# Redesigning a nanobody against an Actinoplanes protein

The target is an RCK C-terminal domain-containing protein from Actinoplanes, or possibly one domain of it: MTWLEFALLHADEPCTVRVQTPGSGTVPVGPCVIAHRETGTTVLCPPDTEAPPGTRIILPAGETVEVVGAHHLDPAGTRLPEHRQFDVVR

The starting binder is a 122-residue nanobody: EVQLVESGGGLVQPGGSLRLSCAASGFTFGRYGMGWFRQAPGQEREFVAWIFRDGDTTYYSDSAKGRFTISRDNAKNTVYLQMNSLKPEDTGVYFCAKRDRDSSTRRYFPSWGQGTQVTVSS

Predicted structure:
């Protein structure tokens, strides 16, 4: 099962975010899942998503966040398909 | 009761086009995202296309991008899949899907139609 299939069929609130590009524009990225944790917010995205630390992401409600950590996760030892996880701050 | 009834499948030559329809009943159609999956013999069901309830947000598999278009008509409670530039690899049974939630586990799962056969062969 791909990330796209998991997010669309099984995730609580799949959404589209906008990810800052080089220059001044943004591109839509999705389906994503926003997870709130005790230590902060993470954005789970398709496995080909590029958002290095310092990249801004616009969440569906319009709030802008900044990437402070980027991780590529695979299904080995996890419950989730291959995806990227971004740790973000306000 | 949720019912999803697919139609529009058939036999077509490579490079041809088909338009699939999924007639939906038994739920509030405009509140739910919907999509299409397909299954070839001996293979697992695979994602093709998805459309959100807003009618504007869509997702496609890599194999469908640029060739297939999903759309919906809320007045007719129907979702469509326009398939162009068909290839033999597109052969399979095409299923309409709707998100459901299992109340006992609180997990989201798809509800499926019965499927419509698409065969792309010379």
């Amino acid at each position: 099962m791909t990330w796209l299939e998991f997010a669309l069929l099984h995730a609580d609130e799949p959404c589209t975010v906008r990810v800052q590009t080089p220059g001044s524009g943004t591109v839509p990225v999705g389906p994503c899942v926003i997870a709130h944790r005790e230590t902060g917010t993470t954005v789970l995205c398709p496995p080909d998503t590029e958002a290095p630390p310092g990249t801004r992401i616009i969440l569906p409600a319009g709030e802008t966040v900044e990437v402070v950590g980027a991780h590529h996760l695979d299904p080995a030892g996890t419950r989730l398909p291959e995806h990227r996880q971004f740790d973000v701050v306000r | 009761e949720v019912q999803l009834v697919e139609s529009g499948g058939g036999l077509v030559q490579p490079g041809g086009s088909l338009r699939l329809s999924c007639a939906a009943s038994g739920f509030t159609f405009g509140r739910y995202g919907m999509g299409w999956f397909r299954q070839a013999p001996g293979q697992e069901r695979e994602f093709v296309a998805w459309i959100f309830r807003d009618g504007d947000t869509t997702y496609y598999s890599d194999s469908a991008k640029g060739r297939f278009t999903i759309s919906r008509d809320n007045a007719k409670n129907t979702v469509y899949l326009q398939m162009n530039s068909l290839k033999p690899e597109d052969t399979g049974v095409y299923f309409c899907a709707k998100r459901d939630r299992d109340s006992s586990t609180r997990r989201y799962f798809p509800s499926w139609g019965q499927g419509t056969q698409v065969t792309v062969s010379s």

The site on the target combines a helical stretch (Leu4, Glu5 and Ala7 to His10) with loop residues Ala11, Asp12, Pro14, Cys15, Thr16, Gly30 and Pro31. Leucines and prolines offer nonpolar surface, while polar side chains and backbone groups offer hydrogen bonds.

All structures and binding effects here are computed, and none has been tested experimentally. Each mutant is built on and compared with the best design so far, called the template. Substitutions are always in the binder, and numbering runs sequentially along each chain rather than by an antibody scheme.

1. Does the nanobody bind better with R99Y+Y108N? No, it is predicted to bind far worse. In the template's CDR3, Arg99 hydrogen-bonds to the backbone of target Leu8 and Ala11, while Tyr108 rests against target His10 and Asp12. The mutant has no reliable modeled pose, and the blame cannot be divided between its substitutions.

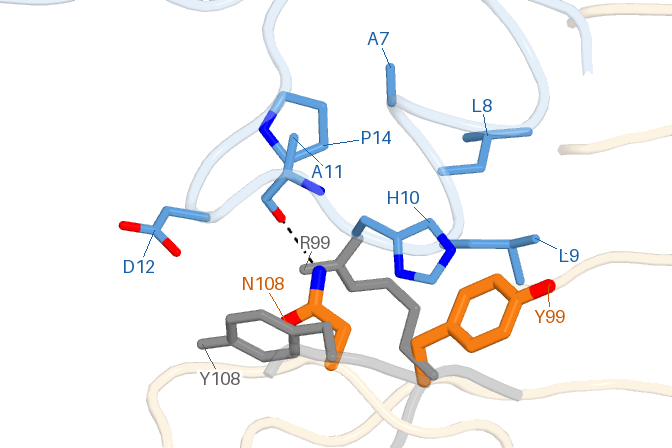
R99Y+Y108N is shown with old side chains in gray, new ones in orange, and target Ala7 to Asp12 and Pro14 in blue. The close-ups each come from a single predicted structure, whose polar contacts are dashed; the text follows the consensus of the predictions, so the two can differ.

2. Does F52L+D56I loosen the hold on the target? No, the predicted hold becomes firmer, and this mutant becomes the template. In CDR2, Phe52 lay against target Leu8 and Pro14, which the smaller leucine only grazes, while position 56 makes no lasting contact before or after. Binder Tyr108 gains a hydrogen bond to target Asp12. Less bulk may let neighbors settle better, though either substitution could be responsible.

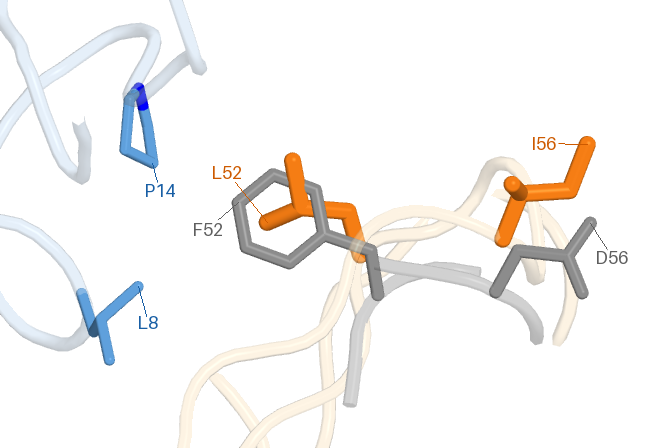
F52L+D56I is shown with target Leu8 and Pro14.

3. Does L52I make the binder less effective? Yes, it is predicted to bind less well. Isoleucine loses leucine's light touch on target Leu8 and Pro14, and the bond from binder Tyr108 to target Asp12 disappears. The two side chains are isomers, so branching nearer the backbone probably suits this spot less well.

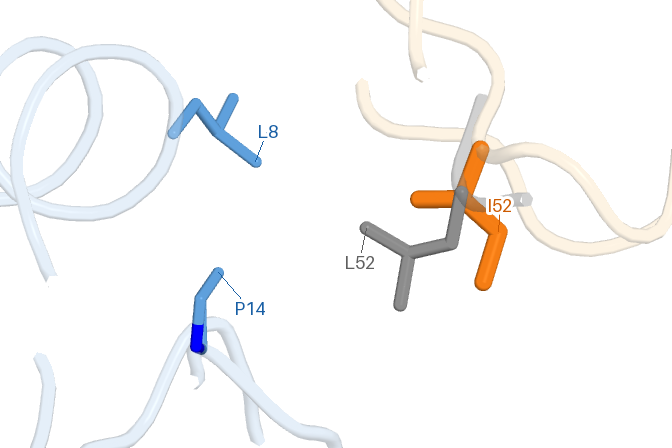
L52I is shown with target Leu8 and Pro14.

4. How does binding shift, if at all, with T57N? It shifts upward in the prediction, and the substitution is kept. Thr57 in CDR2 only brushed target Thr16, whereas asparagine settles against it. The amide reaches farther than threonine's hydroxyl, which may suit this polar partner.

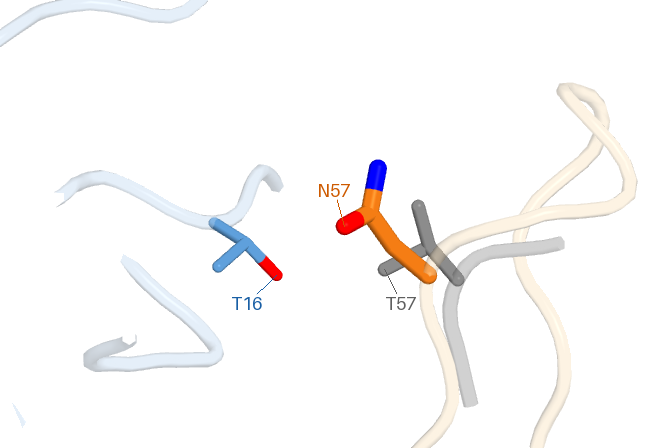
T57N is shown with target Thr16.

5. How does R53S+N57T change affinity? It is predicted to lower it, so the template stays. Serine gives up the salt bridge between CDR2's Arg53 and target Glu13, and threonine again only skims target Thr16. Undoing the previous gain probably contributes, leaving the salt bridge's own worth unclear.

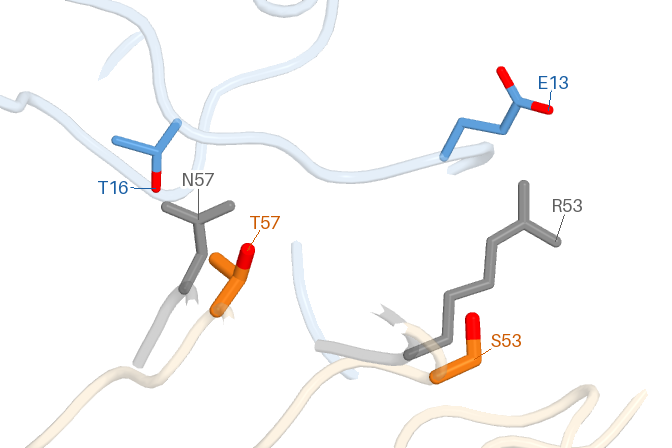
R53S+N57T is shown with target Glu13 and Thr16.

6. Does the nanobody bind better with N57H? No, predicted binding is worse. Histidine still lies against target Thr16, but binder Leu52 loses contact with target Pro14, even as framework Phe47 gains one with target Glu5. The bulkier ring may nudge CDR2 out of place.

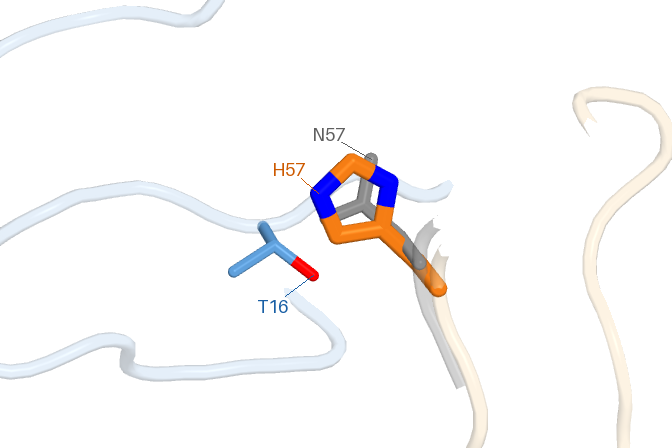
N57H is shown with target Thr16.

7. Does Y59W+Y108D weaken the hold? Yes, the predicted hold is greatly reduced. Tyr59 in CDR2 touches target Leu8, Gly30 and Pro31, and hydrogen-bonds to Thr16 and the Cys15 backbone. Tryptophan lacks its hydroxyl, and aspartate at 108 would put a negative charge near target Asp12. Either could hurt, but the mutant yields no trustworthy pose to inspect.

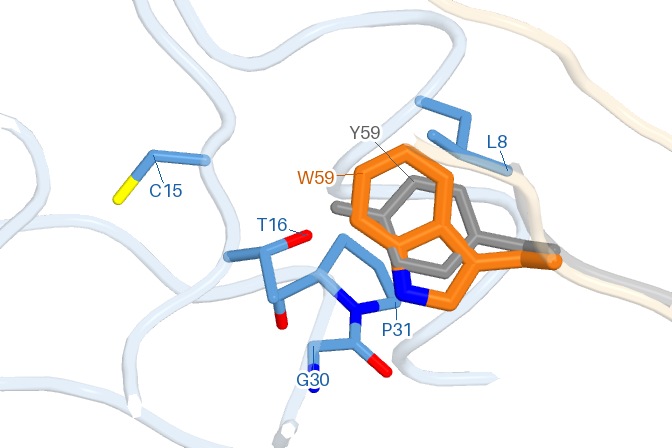
Y59W is shown with target Leu8, Cys15, Thr16, Gly30 and Pro31.

8. Does R31N+P110V render the binder less effective? No, it is predicted to be more effective, and both substitutions carry forward. Position 31 in CDR1 has no stable target contact either way, and valine at 110 in CDR3 meets target Leu9 as proline did. Binder Phe47 gains contact with target Glu5, but binder Phe37 loses target Leu9, Arg99 stops packing against target Leu8, and Tyr108 loses its backbone hydrogen bond to target His10. These contacts do not explain the gain.

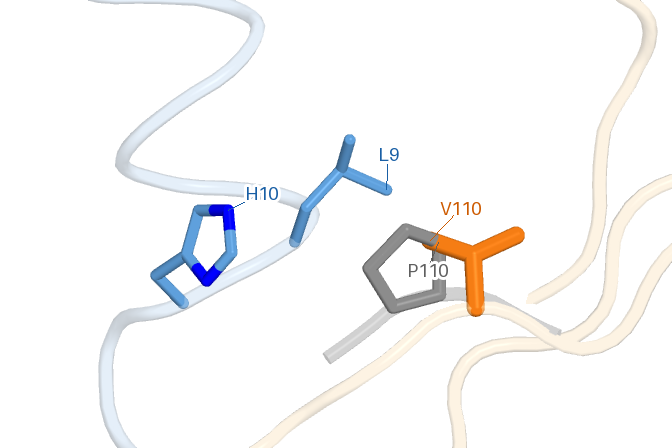
P110V is shown with target Leu9 and His10.

9. Which way, if any, does binding move with G33D? Predicted binding moves upward, giving a new template. Neither glycine nor aspartate at this CDR1 position steadily touches the target. However, binder Arg99 gains hydrogen bonds to the target backbone at Leu9 and Asp12, and binder Tyr59 gains one at Thr16. The effect looks indirect, perhaps because the carboxylate helps orient the positively charged Arg99.

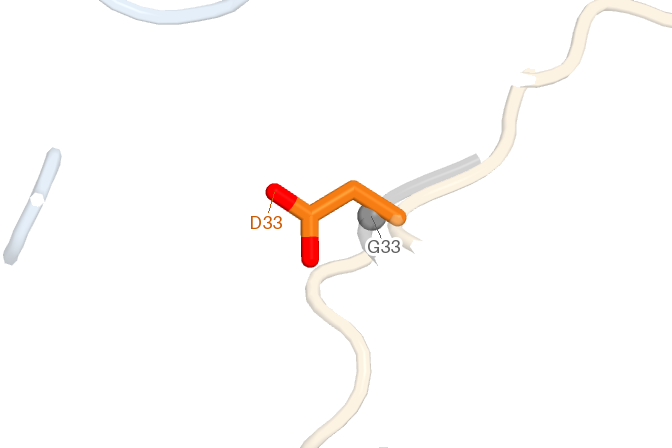
G33D is shown with no target residue close enough to draw.

10. What does W50L do to affinity? It sharply lowers predicted affinity. Trp50 in CDR2 spans target Leu8 and Leu9, and with leucine no dependable pose emerges. A small hydrophobic side chain probably cannot replace the broad indole ring against the helix.

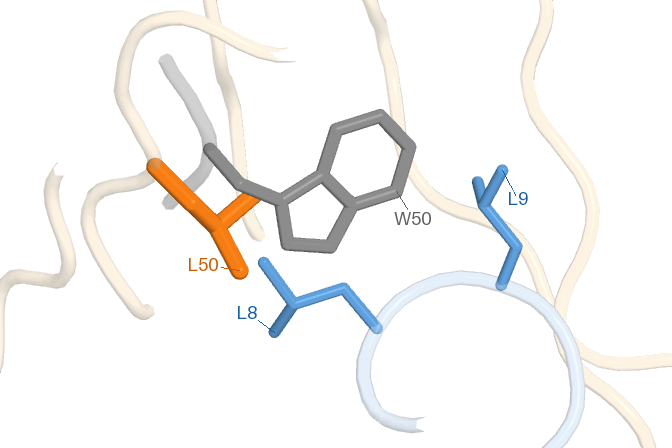
W50L is shown with target Leu8 and Leu9.

11. Is binding better with Y108L? No, it is predicted to be worse. Leucine keeps the contact with target His10 but loses tyrosine's packing and hydrogen bond with target Asp12. Binder Arg99 also loses its bond to the target Leu9 backbone. A purely nonpolar side chain seems a poor match for this polar patch.

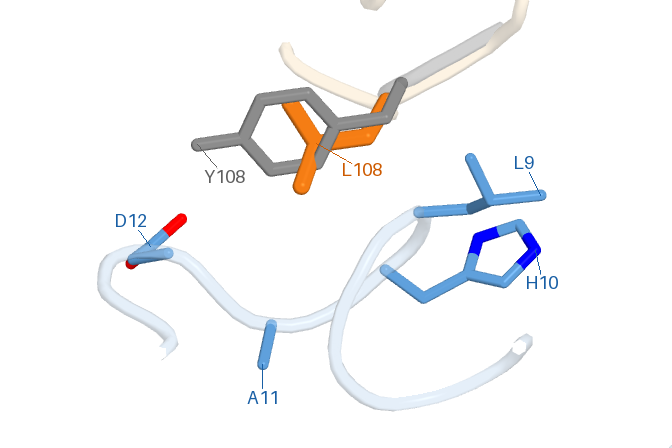
Y108L is shown with target Leu9, His10, Ala11 and Asp12.

12. Does W50F reduce the binder's grip? Yes, the modeled grip is far weaker. Phenylalanine reaches target Leu8 but, unlike tryptophan, misses Leu9, and binder Arg99 loses its bonds to the target backbone at Leu9 and Asp12. Being aromatic is apparently not enough without the breadth to cover both leucines.

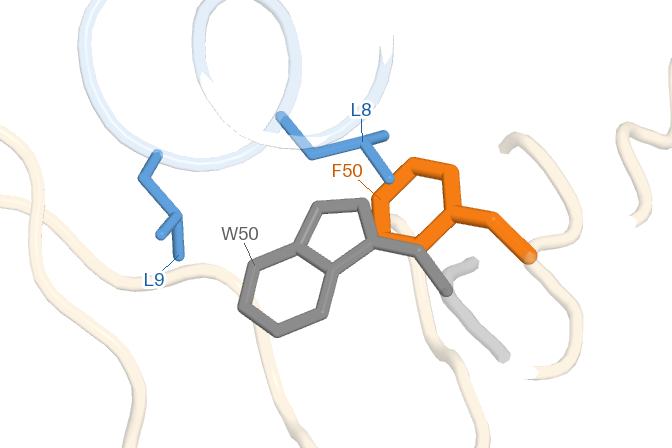
W50F is shown with target Leu8 and Leu9.

13. Does N57T+R101Y leave the binder less effective? Yes, it is expected to bind less well. In this template, Asn57 hydrogen-bonds to target Thr16, and Arg101 in CDR3 forms a salt bridge with target Asp12. Threonine hardly reaches its partner and tyrosine finds no lasting one, so two polar links vanish together and their costs cannot be separated.

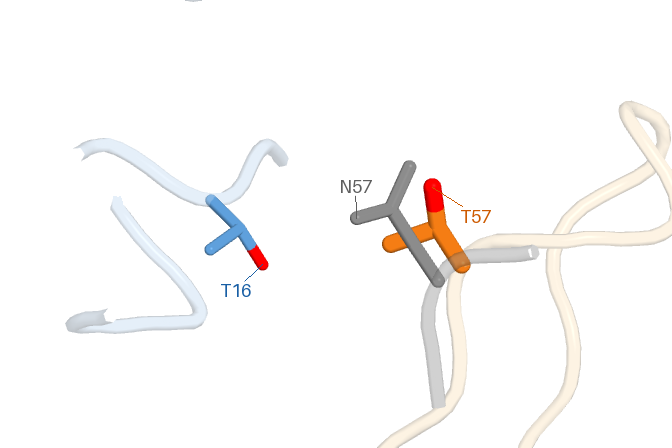
N57T is shown with target Thr16.

14. How does binding shift, if at all, with S103R? It stays about the same in the prediction, and the template is unchanged. Neither side chain at this CDR3 position steadily engages the target, so the added charge presumably has little to act on.

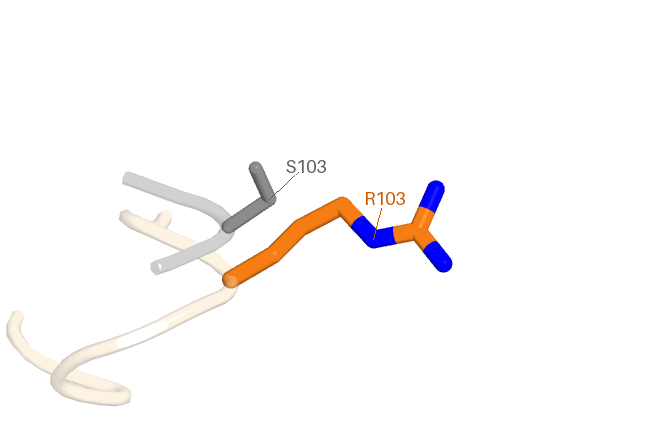
S103R is shown with no target residue near enough to draw.

15. How does L52F change affinity? It is predicted to lower it greatly. Leucine contacts only target Pro14, while the restored phenylalanine also touches Leu8 and Cys15. Yet hydrogen bonds to the target backbone are lost, from binder Tyr59 to Thr16 and from binder Arg99 to Leu9 and Asp12. The larger ring may prop the interface open, gaining packing at the expense of those bonds.

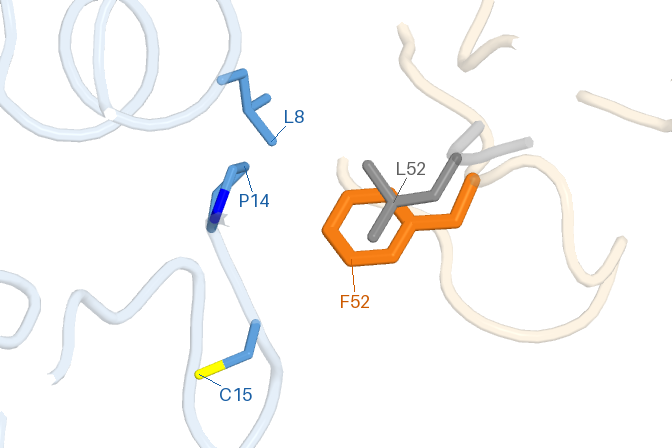
L52F is shown with target Leu8, Pro14 and Cys15.

16. Does the nanobody bind better with R99M? No, predicted binding is far worse. Arg99 hydrogen-bonds to the backbone of target Leu8, Leu9, Ala11 and Asp12, which methionine's side chain cannot reproduce. The binder adopts a different pose, with Met99 against target Pro14, Cys15 and Pro31, suggesting that arginine helps fix its orientation.

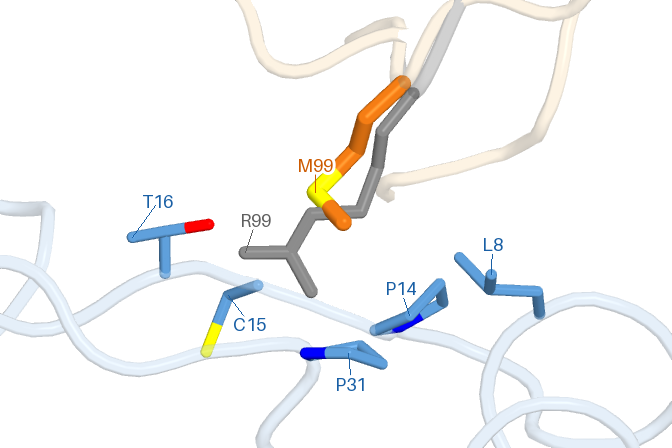
R99M is shown with the old binder laid onto the new pose, alongside target Leu8, Pro14, Cys15, Thr16 and Pro31.

The best design is mutant 9, which carries R31N+G33D+F52L+D56I+T57N+P110V. Its interface is modeled with confidence, and it is predicted to bind far better than the starting nanobody.

Its sequence is: EVQLVESGGGLVQPGGSLRLSCAASGFTFGNYDMGWFRQAPGQEREFVAWILRDGINTYYSDSAKGRFTISRDNAKNTVYLQMNSLKPEDTGVYFCAKRDRDSSTRRYFVSWGQGTQVTVSS

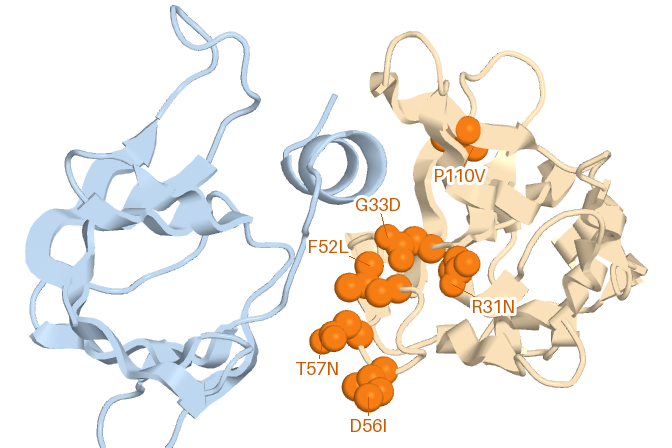
The whole final complex is shown with the target in pale blue, the binder in pale orange, and side chains that differ from the start as orange spheres.

So what does this target want from a binder? Over its helix, the predictions favor broad hydrophobic cover. Binder Trp50 spans target Leu8 and Leu9, accompanied by binder Phe47 and Val110. Where the helix gives way to a loop, they favor binder Arg99 bonding to the target backbone, apparently with indirect help from binder Asp33.

Along the loop, the predictions favor polar partners: binder Asn57 and Tyr59 at target Thr16, and binder Tyr108 and Arg101 at target Asp12. Beside target Pro14, leucine is preferred at binder position 52. Tyr59 and Arg101 are never changed alone, and Asn31, Ile56 and Val110 each arrive with another substitution, so the individual worth of these binder residues is uncertain.

The predictions argue against shrinking the binder's Trp50, removing the hydrogen-bonding groups at 99 or 108, placing threonine or histidine at 57, and using isoleucine or phenylalanine at 52. Extra contact at one position appears to be a poor trade when it costs neighboring residues their hydrogen bonds to the target backbone.